# A minibinder against 2-keto-4-pentenoate hydratase

The surface this binder covers is a patchwork of short strands and loops, including a glycine-rich loop, a pair of basic residues, some small hydrophobic patches and several stretches of exposed backbone. It belongs to 2-keto-4-pentenoate hydratase from the Rhizobium/Agrobacterium group, and the 94-residue minibinder lays its first two helices across it. All complexes here are models, so structures and binding outcomes alike are predicted rather than measured.

Target sequence: MTTIDNSSLAGALFDAMSNGKALDRNTVAPLDVEAAYKVQAEVFQRSGRPLEGLKLSKRADGTYSAPLFSVIRDDRYKYVDGIVLEVELAFTLQSDLPSRGEPWTRQEVVAAIGTVSIGAEFVRSRYEGGAGGIFALGLADSLSNISYAVGPELSRAILEDPAFDSPLKVLGNGATLYDAPSNHQDIDPVAGVIAYANSTPSPLGFLRKGQVVTTGTLCGAVKIAEPARLEILLDGKTFIIEVA

Starting binder: MEELSDEELQYLFRKMRHMLRQLKKKAEQGDKKAKEILDKLEELLYDLQDAYLESLMSPGKGHYGDHFKDFEDLLEEYLDFMDITEEELEAAVQ

Structure prediction before any mutation:
Amino acid sequence: MTTIDNSSLAGALFDAMSNGKALDRNTVAPLDVEAAYKVQAEVFQRSGRPLEGLKLSKRADGTYSAPLFSVIRDDRYKYVDGIVLEVELAFTLQSDLPSRGEPWTRQEVVAAIGTVSIGAEFVRSRYEGGAGGIFALGLADSLSNISYAVGPELSRAILEDPAFDSPLKVLGNGATLYDAPSNHQDIDPVAGVIAYANSTPSPLGFLRKGQVVTTGTLCGAVKIAEPARLEILLDGKTFIIEVA
Amino acid sequence: MEELSDEELQYLFRKMRHMLRQLKKKAEQGDKKAKEILDKLEELLYDLQDAYLESLMSPGKGHYGDHFKDFEDLLEEYLDFMDITEEELEAAVQ
Repeated sequence: MTTIDNSSLAGALFDAMSNGKALDRNTVAPLDVEAAYKVQAEVFQRSGRPLEGLKLSKRADGTYSAPLFSVIRDDRYKYVDGIVLEVELAFTLQSDLPSRGEPWTRQEVVAAIGTVSIGAEFVRSRYEGGAGGIFALGLADSLSNISYAVGPELSRAILEDPAFDSPLKVLGNGATLYDAPSNHQDIDPVAGVIAYANSTPSPLGFLRKGQVVTTGTLCGAVKIAEPARLEILLDGKTFIIEVA
Repeated sequence: MEELSDEELQYLFRKMRHMLRQLKKKAEQGDKKAKEILDKLEELLYDLQDAYLESLMSPGKGHYGDHFKDFEDLLEEYLDFMDITEEELEAAVQ
């Protein structure tokens, strides 16, 4: 069994991302969160893409982040076996939230958000069988994000509701895949933006105008088991994505 | 250890979210017991969601069933704290 040390992991993950062939996580040497962020940053650097968006994950012990590899505004997405859909709120920033001497308040963070849209995040682990519950492996893998589709704009009234709740339905080829109220685990979908903006240090730098920021699924997770025409119904809007 | 159907698991997440909303209201009013239960439930929800996501990406590999006993214990604590029955909770869940 060949061991992939931390200095080699970024290359291996980038290769897995490029060829679609997952790594055996059992060959990866143990790493901590600091090392995981270094790996994540190097994978993103190798992609050559600008930092168009951030995925934020507020947890009990801190706020975590990953760059979004592919922010798309098209209604087509290429099917890859094993993908999972997460429906989210996409916050497109209208102003910067730089580090400063005072914490950013919720009101100030909301003022920095220009638009709220339906977001469809497509995820797939670059480890065979997933990260195995090892958080640092998942963090090194950019929290499994592959691409993020920004859909129809929603009402800004959502930002004023720290307990936002709306009917959410996902259809795949006409069949119901999810039909329940939205279920953001932080309750307040803005909470992760506030936590990240006030982080010291902020692993991906401060939040900048024009970036898409997303803070977690509204629907848990929805397996896309086959090519499908997806219909996402949220807050009176419909986002249609062809996954083919 | 017991596997739930997708429908049963979606319902479980809705139930947990309802509980979080009620606990958050009380914790914001300064109730320390509500805050204690809230923190436990938040941690459990994060772990369950991660395990469930992993199970979808690798069928047969998920271990989210290990968390069900923890949830049942926490549910009992919640019901006692809120002074309601499980039937009353389920009637309130959307």

Each round makes one swap in the parent sequence, the best design up to that point. Residues belong to the binder unless identified as the target's.

## Helix 1 and the glycine-rich loop

Round 1 tries R17Y in helix 1, where the arginine hydrogen-bonds to the backbone of target F164 and S182 and rests against target N183 and I187. The swap makes predicted binding about the same, so the parent sequence stays. Tyrosine bonds to the backbone of target N183 and touches target Q185, while K24 settles against target I187. The new contacts may offset those given up.

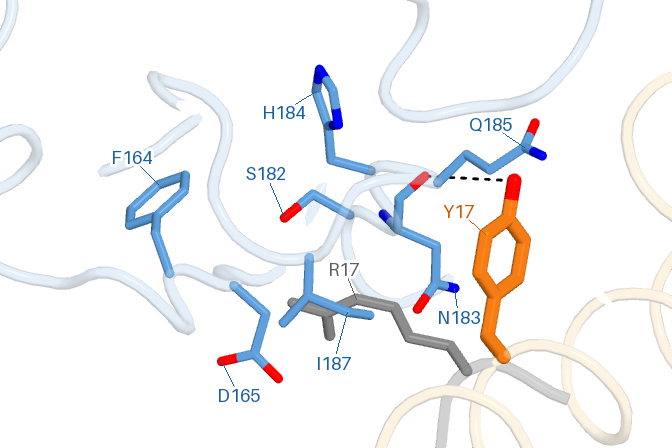
R17Y near target F164, S182, N183 and I187, with the old side chain gray, the new one orange and target residues blue. Only one of the repeated predictions is pictured each time, with dashes for its possible hydrogen bonds; the text follows the consensus of the predictions, so the two can differ.

Round 2 tries E54K in helix 2. The glutamate lies against G130 and G132 in the target's glycine-rich loop, hydrogen-bonding to the backbone of target G132 and G133. The verdict on E54K is greatly reduced predicted binding, and it is dropped. The lysine cannot be placed reliably. A carboxylate can accept hydrogen bonds from backbone NH groups and a charged amine cannot, which may explain the loss.

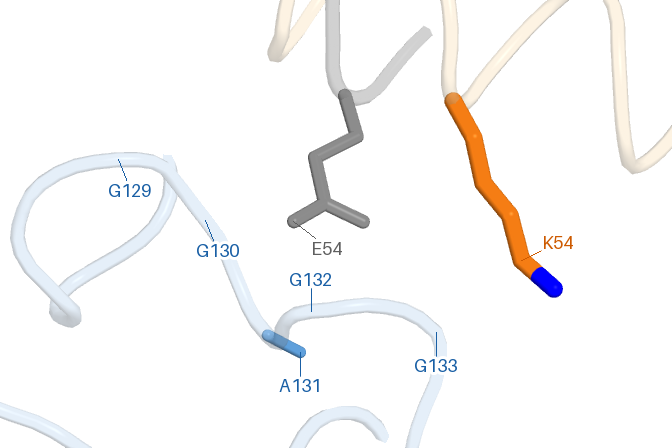
E54K beside the target loop from G129 to G133.

## Helix 2 and exposed target backbone

Round 3 tries Y52Q in helix 2, replacing a tyrosine that only grazes target A221. The binder bearing Y52Q is predicted to outperform the parent sequence and takes its place. Glutamine hydrogen-bonds to the backbone of target A221, probably because its flexible amide reaches where the ring does not. The gain comes despite the loss of R17's bond to target S182 and D47's salt bridge with target R59.

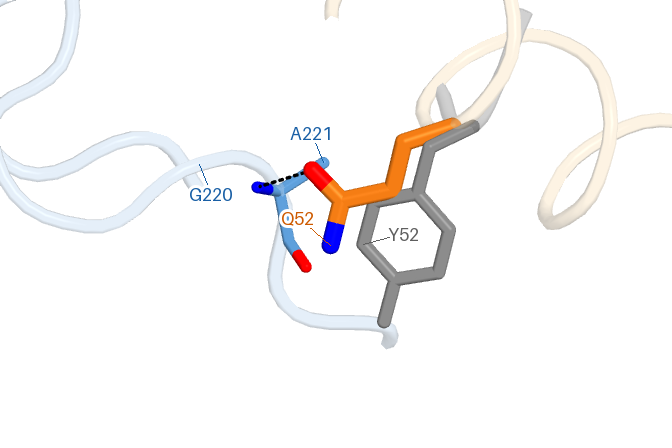
Y52Q beside target G220 and A221.

Round 4 tries Q52R, replacing the glutamine now bonded to target A221. In this variant, modeled recognition of the target is poorer, so Q52 stays. Arginine hardly reaches target A221, suggesting that a long, charged side chain fits less well than an amide. Elsewhere, Y46 gains contact with target A60, while R17 loses its bonds to the backbone of target A163 and F164.

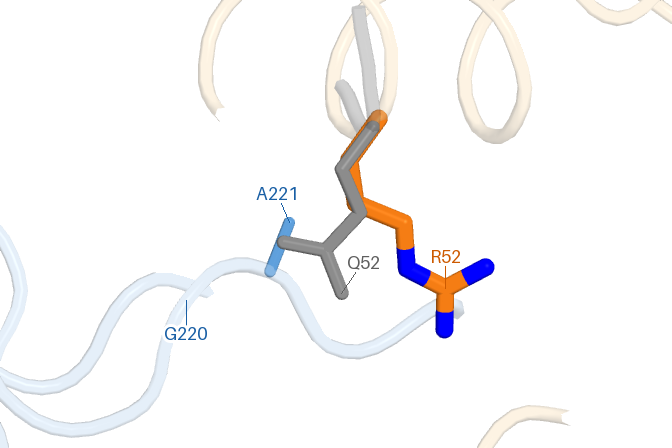
Q52R beside target G220 and A221.

Round 5 tries E54V. In the current parent sequence, the glutamate touches target G130 and A131 and bonds to the backbone of target A131 and G132. E54V makes predicted binding much weaker and is discarded. Valine merely brushes target G129. Short and nonpolar, it seems to offer neither the reach nor the hydrogen bonding that suits this loop.

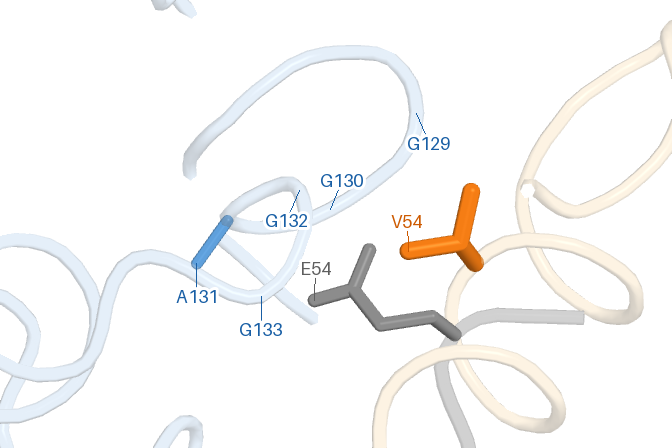
E54V beside target residues G129 to G133.

Round 6 tries E42Q in helix 2, where the glutamate has no lasting contact with the target. The verdict is improved predicted binding, and E42Q joins Y52Q in the parent sequence. The glutamine hydrogen-bonds to the backbone of target Q185. An amide can donate a hydrogen bond where a carboxylate cannot, and removing a negative charge near target D186 may also help.

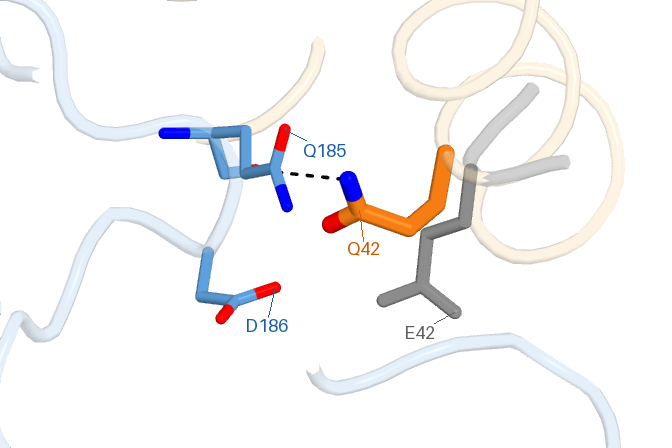
E42Q beside target Q185 and D186.

## The loops around target D165 and G132

Round 7 tries R21F in helix 1. The arginine forms a salt bridge with target D165 and leans on target I187. The binder bearing R21F is predicted to perform like the parent sequence, and the swap is not kept. Phenylalanine lies against target A163 and I187, so nonpolar contact may make up for the missing salt bridge. S58, in the loop after helix 2, no longer rests against target G129.

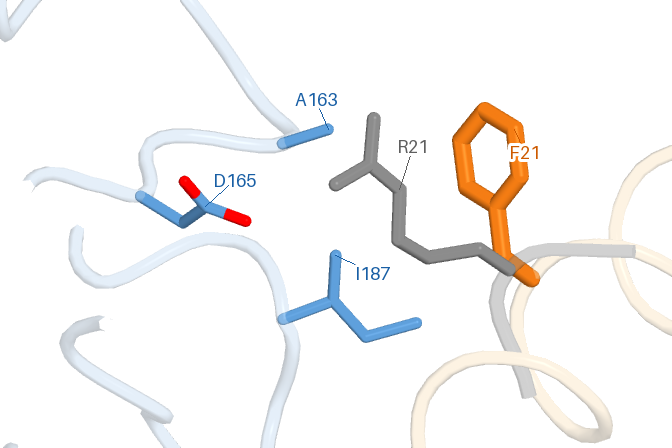
R21F with target A163, D165 and I187.

Round 8 tries E54P, where the glutamate now touches target G132 and bonds to its backbone. In the E54P variant, predicted recognition is far poorer, and E54 stays. Proline sits against target G129 and G130 without a hydrogen bond. L53, L56 and M57 lose contact with target A221, V222 and S125, respectively, so proline may disturb helix 2 as well as removing the carboxylate.

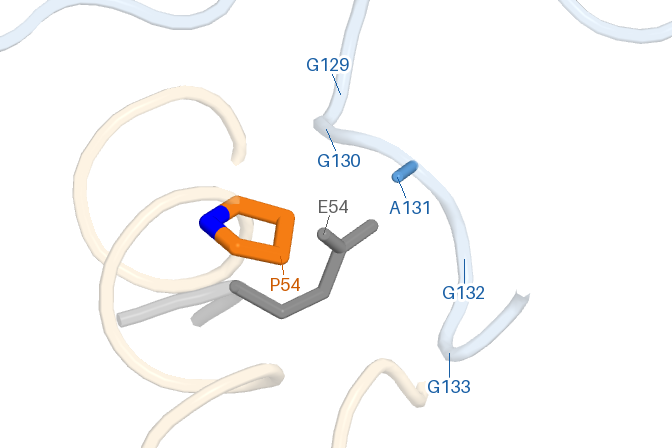
E54P beside the target's glycine-rich loop, G129 to G133.

Round 9 tries E54R, again replacing the glutamate bonded to target G132. The swap makes computed binding weaker and is dropped, though it costs less than lysine, valine or proline. Arginine lies along target G132 and G133 without bonding to them. D50 loses its salt bridge with target R59, and S58 its bond to target G129. However, E43 gains a salt bridge with target R59 and a bond to the backbone of target A60, which may soften the loss.

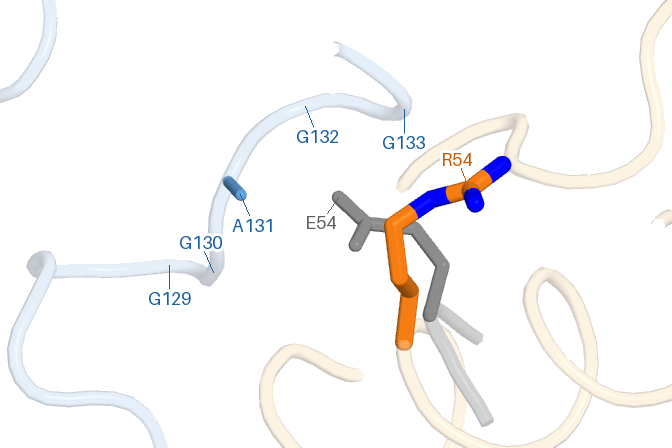
E54R beside target residues G129 to G133.

## The surfaces around target S125, Y178 and V84

Round 10 tries M57Q at the end of helix 2, where methionine rests on target R124 and S125. The verdict is essentially unchanged predicted binding, and M57 stays. Glutamine keeps touching target S125 and bonds to its backbone. That gain may be canceled nearby, as L53 leaves target A221, L56 leaves target V222, and S58 loses its bond to target G129.

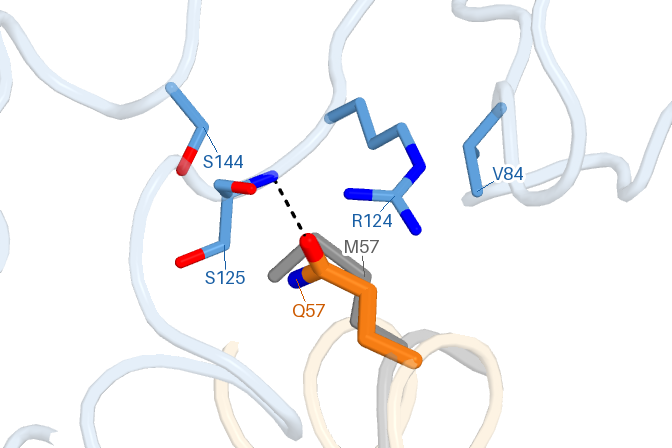
M57Q with target V84, R124, S125 and S144.

Round 11 tries Q10P in helix 1, where glutamine lies against target Y178. The binder bearing Q10P performs like the parent sequence in the predictions and is not carried forward. Proline also touches target Y178, although R21 loses its salt bridge with target D165. Its position early in the helix may be why a proline is tolerated.

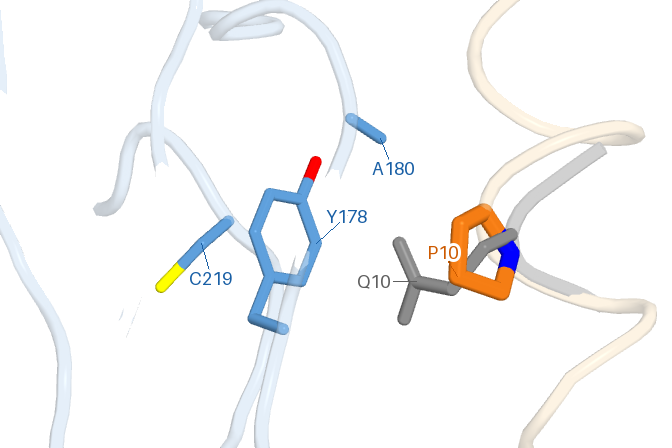
Q10P with target Y178, A180 and C219.

Round 12 tries M57E, putting an acid where methionine meets target R124 and S125. In this variant, predicted recognition is intact but no better, so the parent sequence stands. Glutamate touches target G130 instead, and E54's backbone bond shifts from target G132 to G133. L56 leaves target V222, and S58 loses its bond to target G129. The methionine's particular contacts appear dispensable.

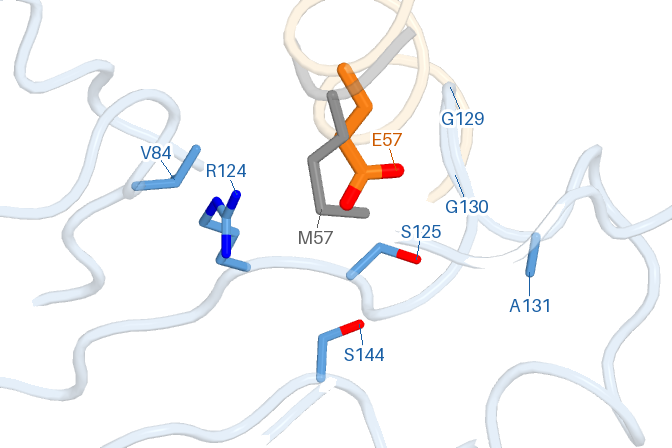
M57E with target R124, S125, G129 and G130.

Round 13 tries L53D in helix 2, where leucine nestles against target V84 and A221. L53D makes predicted binding weaker and is discarded. The aspartate sits close to target E86, so charge repulsion probably compounds the loss of hydrophobic contact. Q52 no longer rests against target A221, and L56 leaves target V222 and K223. New contacts from E54 to target G133 and from M57 to target G130 do not make up the difference.

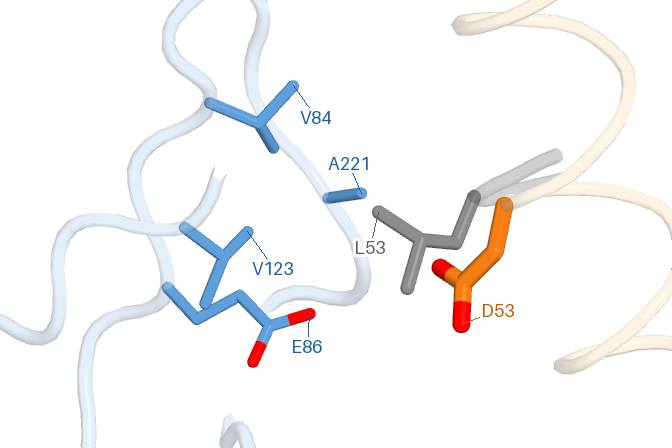
L53D with target V84, E86, V123 and A221.

## Helix 1 over target I187

Round 14 tries R17M. The arginine now bonds to the backbone of target A163, F164 and H184, forms a salt bridge with target D165, and touches target N183 and I187. The verdict on R17M is about the same predicted binding, and R17 stays. Methionine lies against target N183, H184 and I187. R21 shifts its nonpolar contact from target I187 to D165, K24 bonds to the backbone of target P162, and F13's backbone loses a bond to target N183. The contacts do not readily explain why losing arginine's polar network costs so little.

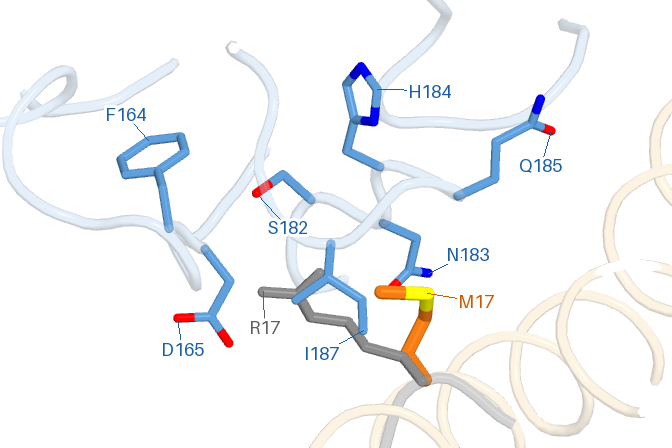
R17M with target D165, N183, H184 and I187.

Round 15 tries K24R in helix 1, where lysine only skims target P162, I187 and D188. The binder bearing K24R is expected to perform like the parent sequence, which is retained. Arginine bonds to the backbone of target D186 and leans on target I187. Meanwhile, L20 leaves target I187 and R21 loses its salt bridge with target D165, suggesting an even trade.

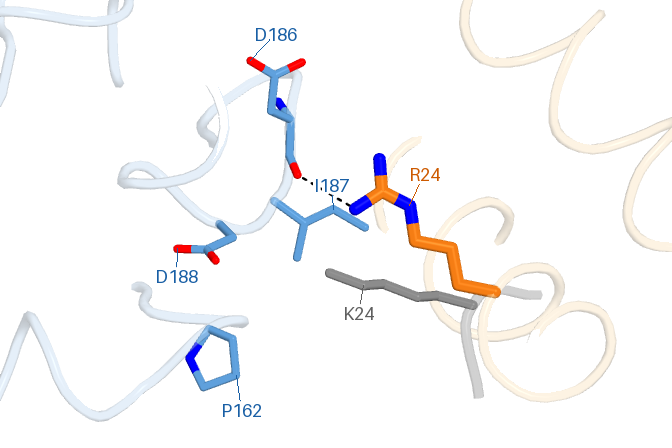
K24R with target P162, D186, I187 and D188.

## The edges of the helix 2 footprint

Round 16 tries E43Q in helix 2, where glutamate makes only glancing contact with target A60. In the E43Q variant, modeled recognition is much as before, and the swap is not kept. Glutamine is just as peripheral. Unlike the same swap at position 42, it gains no hydrogen bond, which probably accounts for the difference.

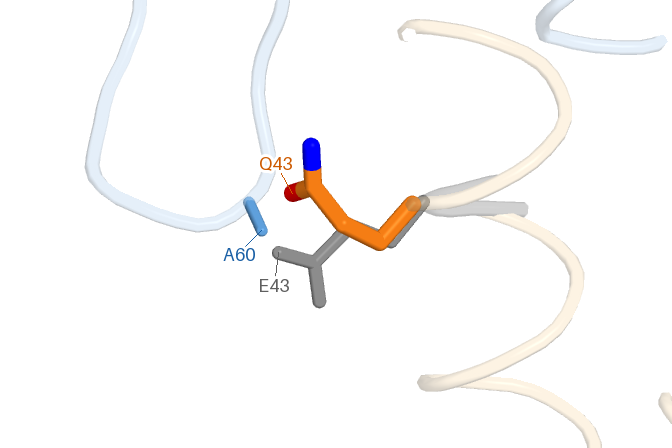
E43Q beside target A60.

Round 17 tries M57N, shortening the side chain that rests on target R124 and S125. The swap makes no real difference to predicted binding, so M57 stays. Asparagine touches target G129 and G130, while L53, L56 and S58 lose the same contacts as with M57Q. This position seems able to settle against either neighboring stretch of the target.

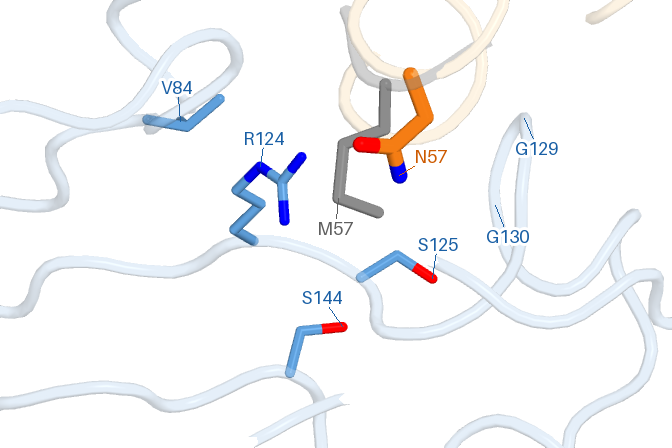
M57N with target R124, S125, G129 and G130.

## The whole interface

The best design overall carries Y52Q and E42Q. It is predicted to bind far better than the starting binder, and its interface is modeled with confidence.

Final binder: MEELSDEELQYLFRKMRHMLRQLKKKAEQGDKKAKEILDKLQELLYDLQDAQLESLMSPGKGHYGDHFKDFEDLLEEYLDFMDITEEELEAAVQ

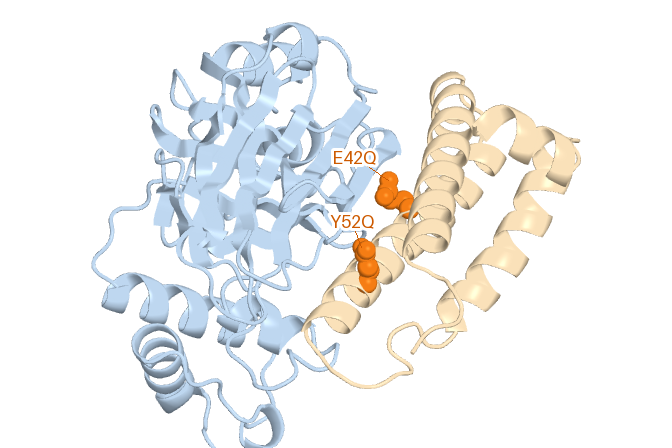
The final complex, with the target pale blue, the binder pale orange and the side chains from E42Q and Y52Q as orange spheres.

The predictions favor an interface carried by helix 2. They prefer glutamate at position 54, bonded to the target's glycine-rich loop, and glutamines at 42 and 52, bonded to the backbone of target Q185 and A221. At 53, they favor hydrophobic leucine against target V84 and A221. Y46 meets target K58, R59, Q185 and D186, D50 pairs with target R59, and L56 covers target V84 and A221 to K223, although no swap tests these positions.

The individual swaps tried at 10, 17, 21, 24, 43 and 57 leave predicted binding about level, so there appears to be room for variety there. The changes to avoid, according to the models, are lysine, arginine, valine or proline at 54, aspartate at 53 beside target E86, bulky tyrosine or arginine at 52, and a return to glutamate at 42.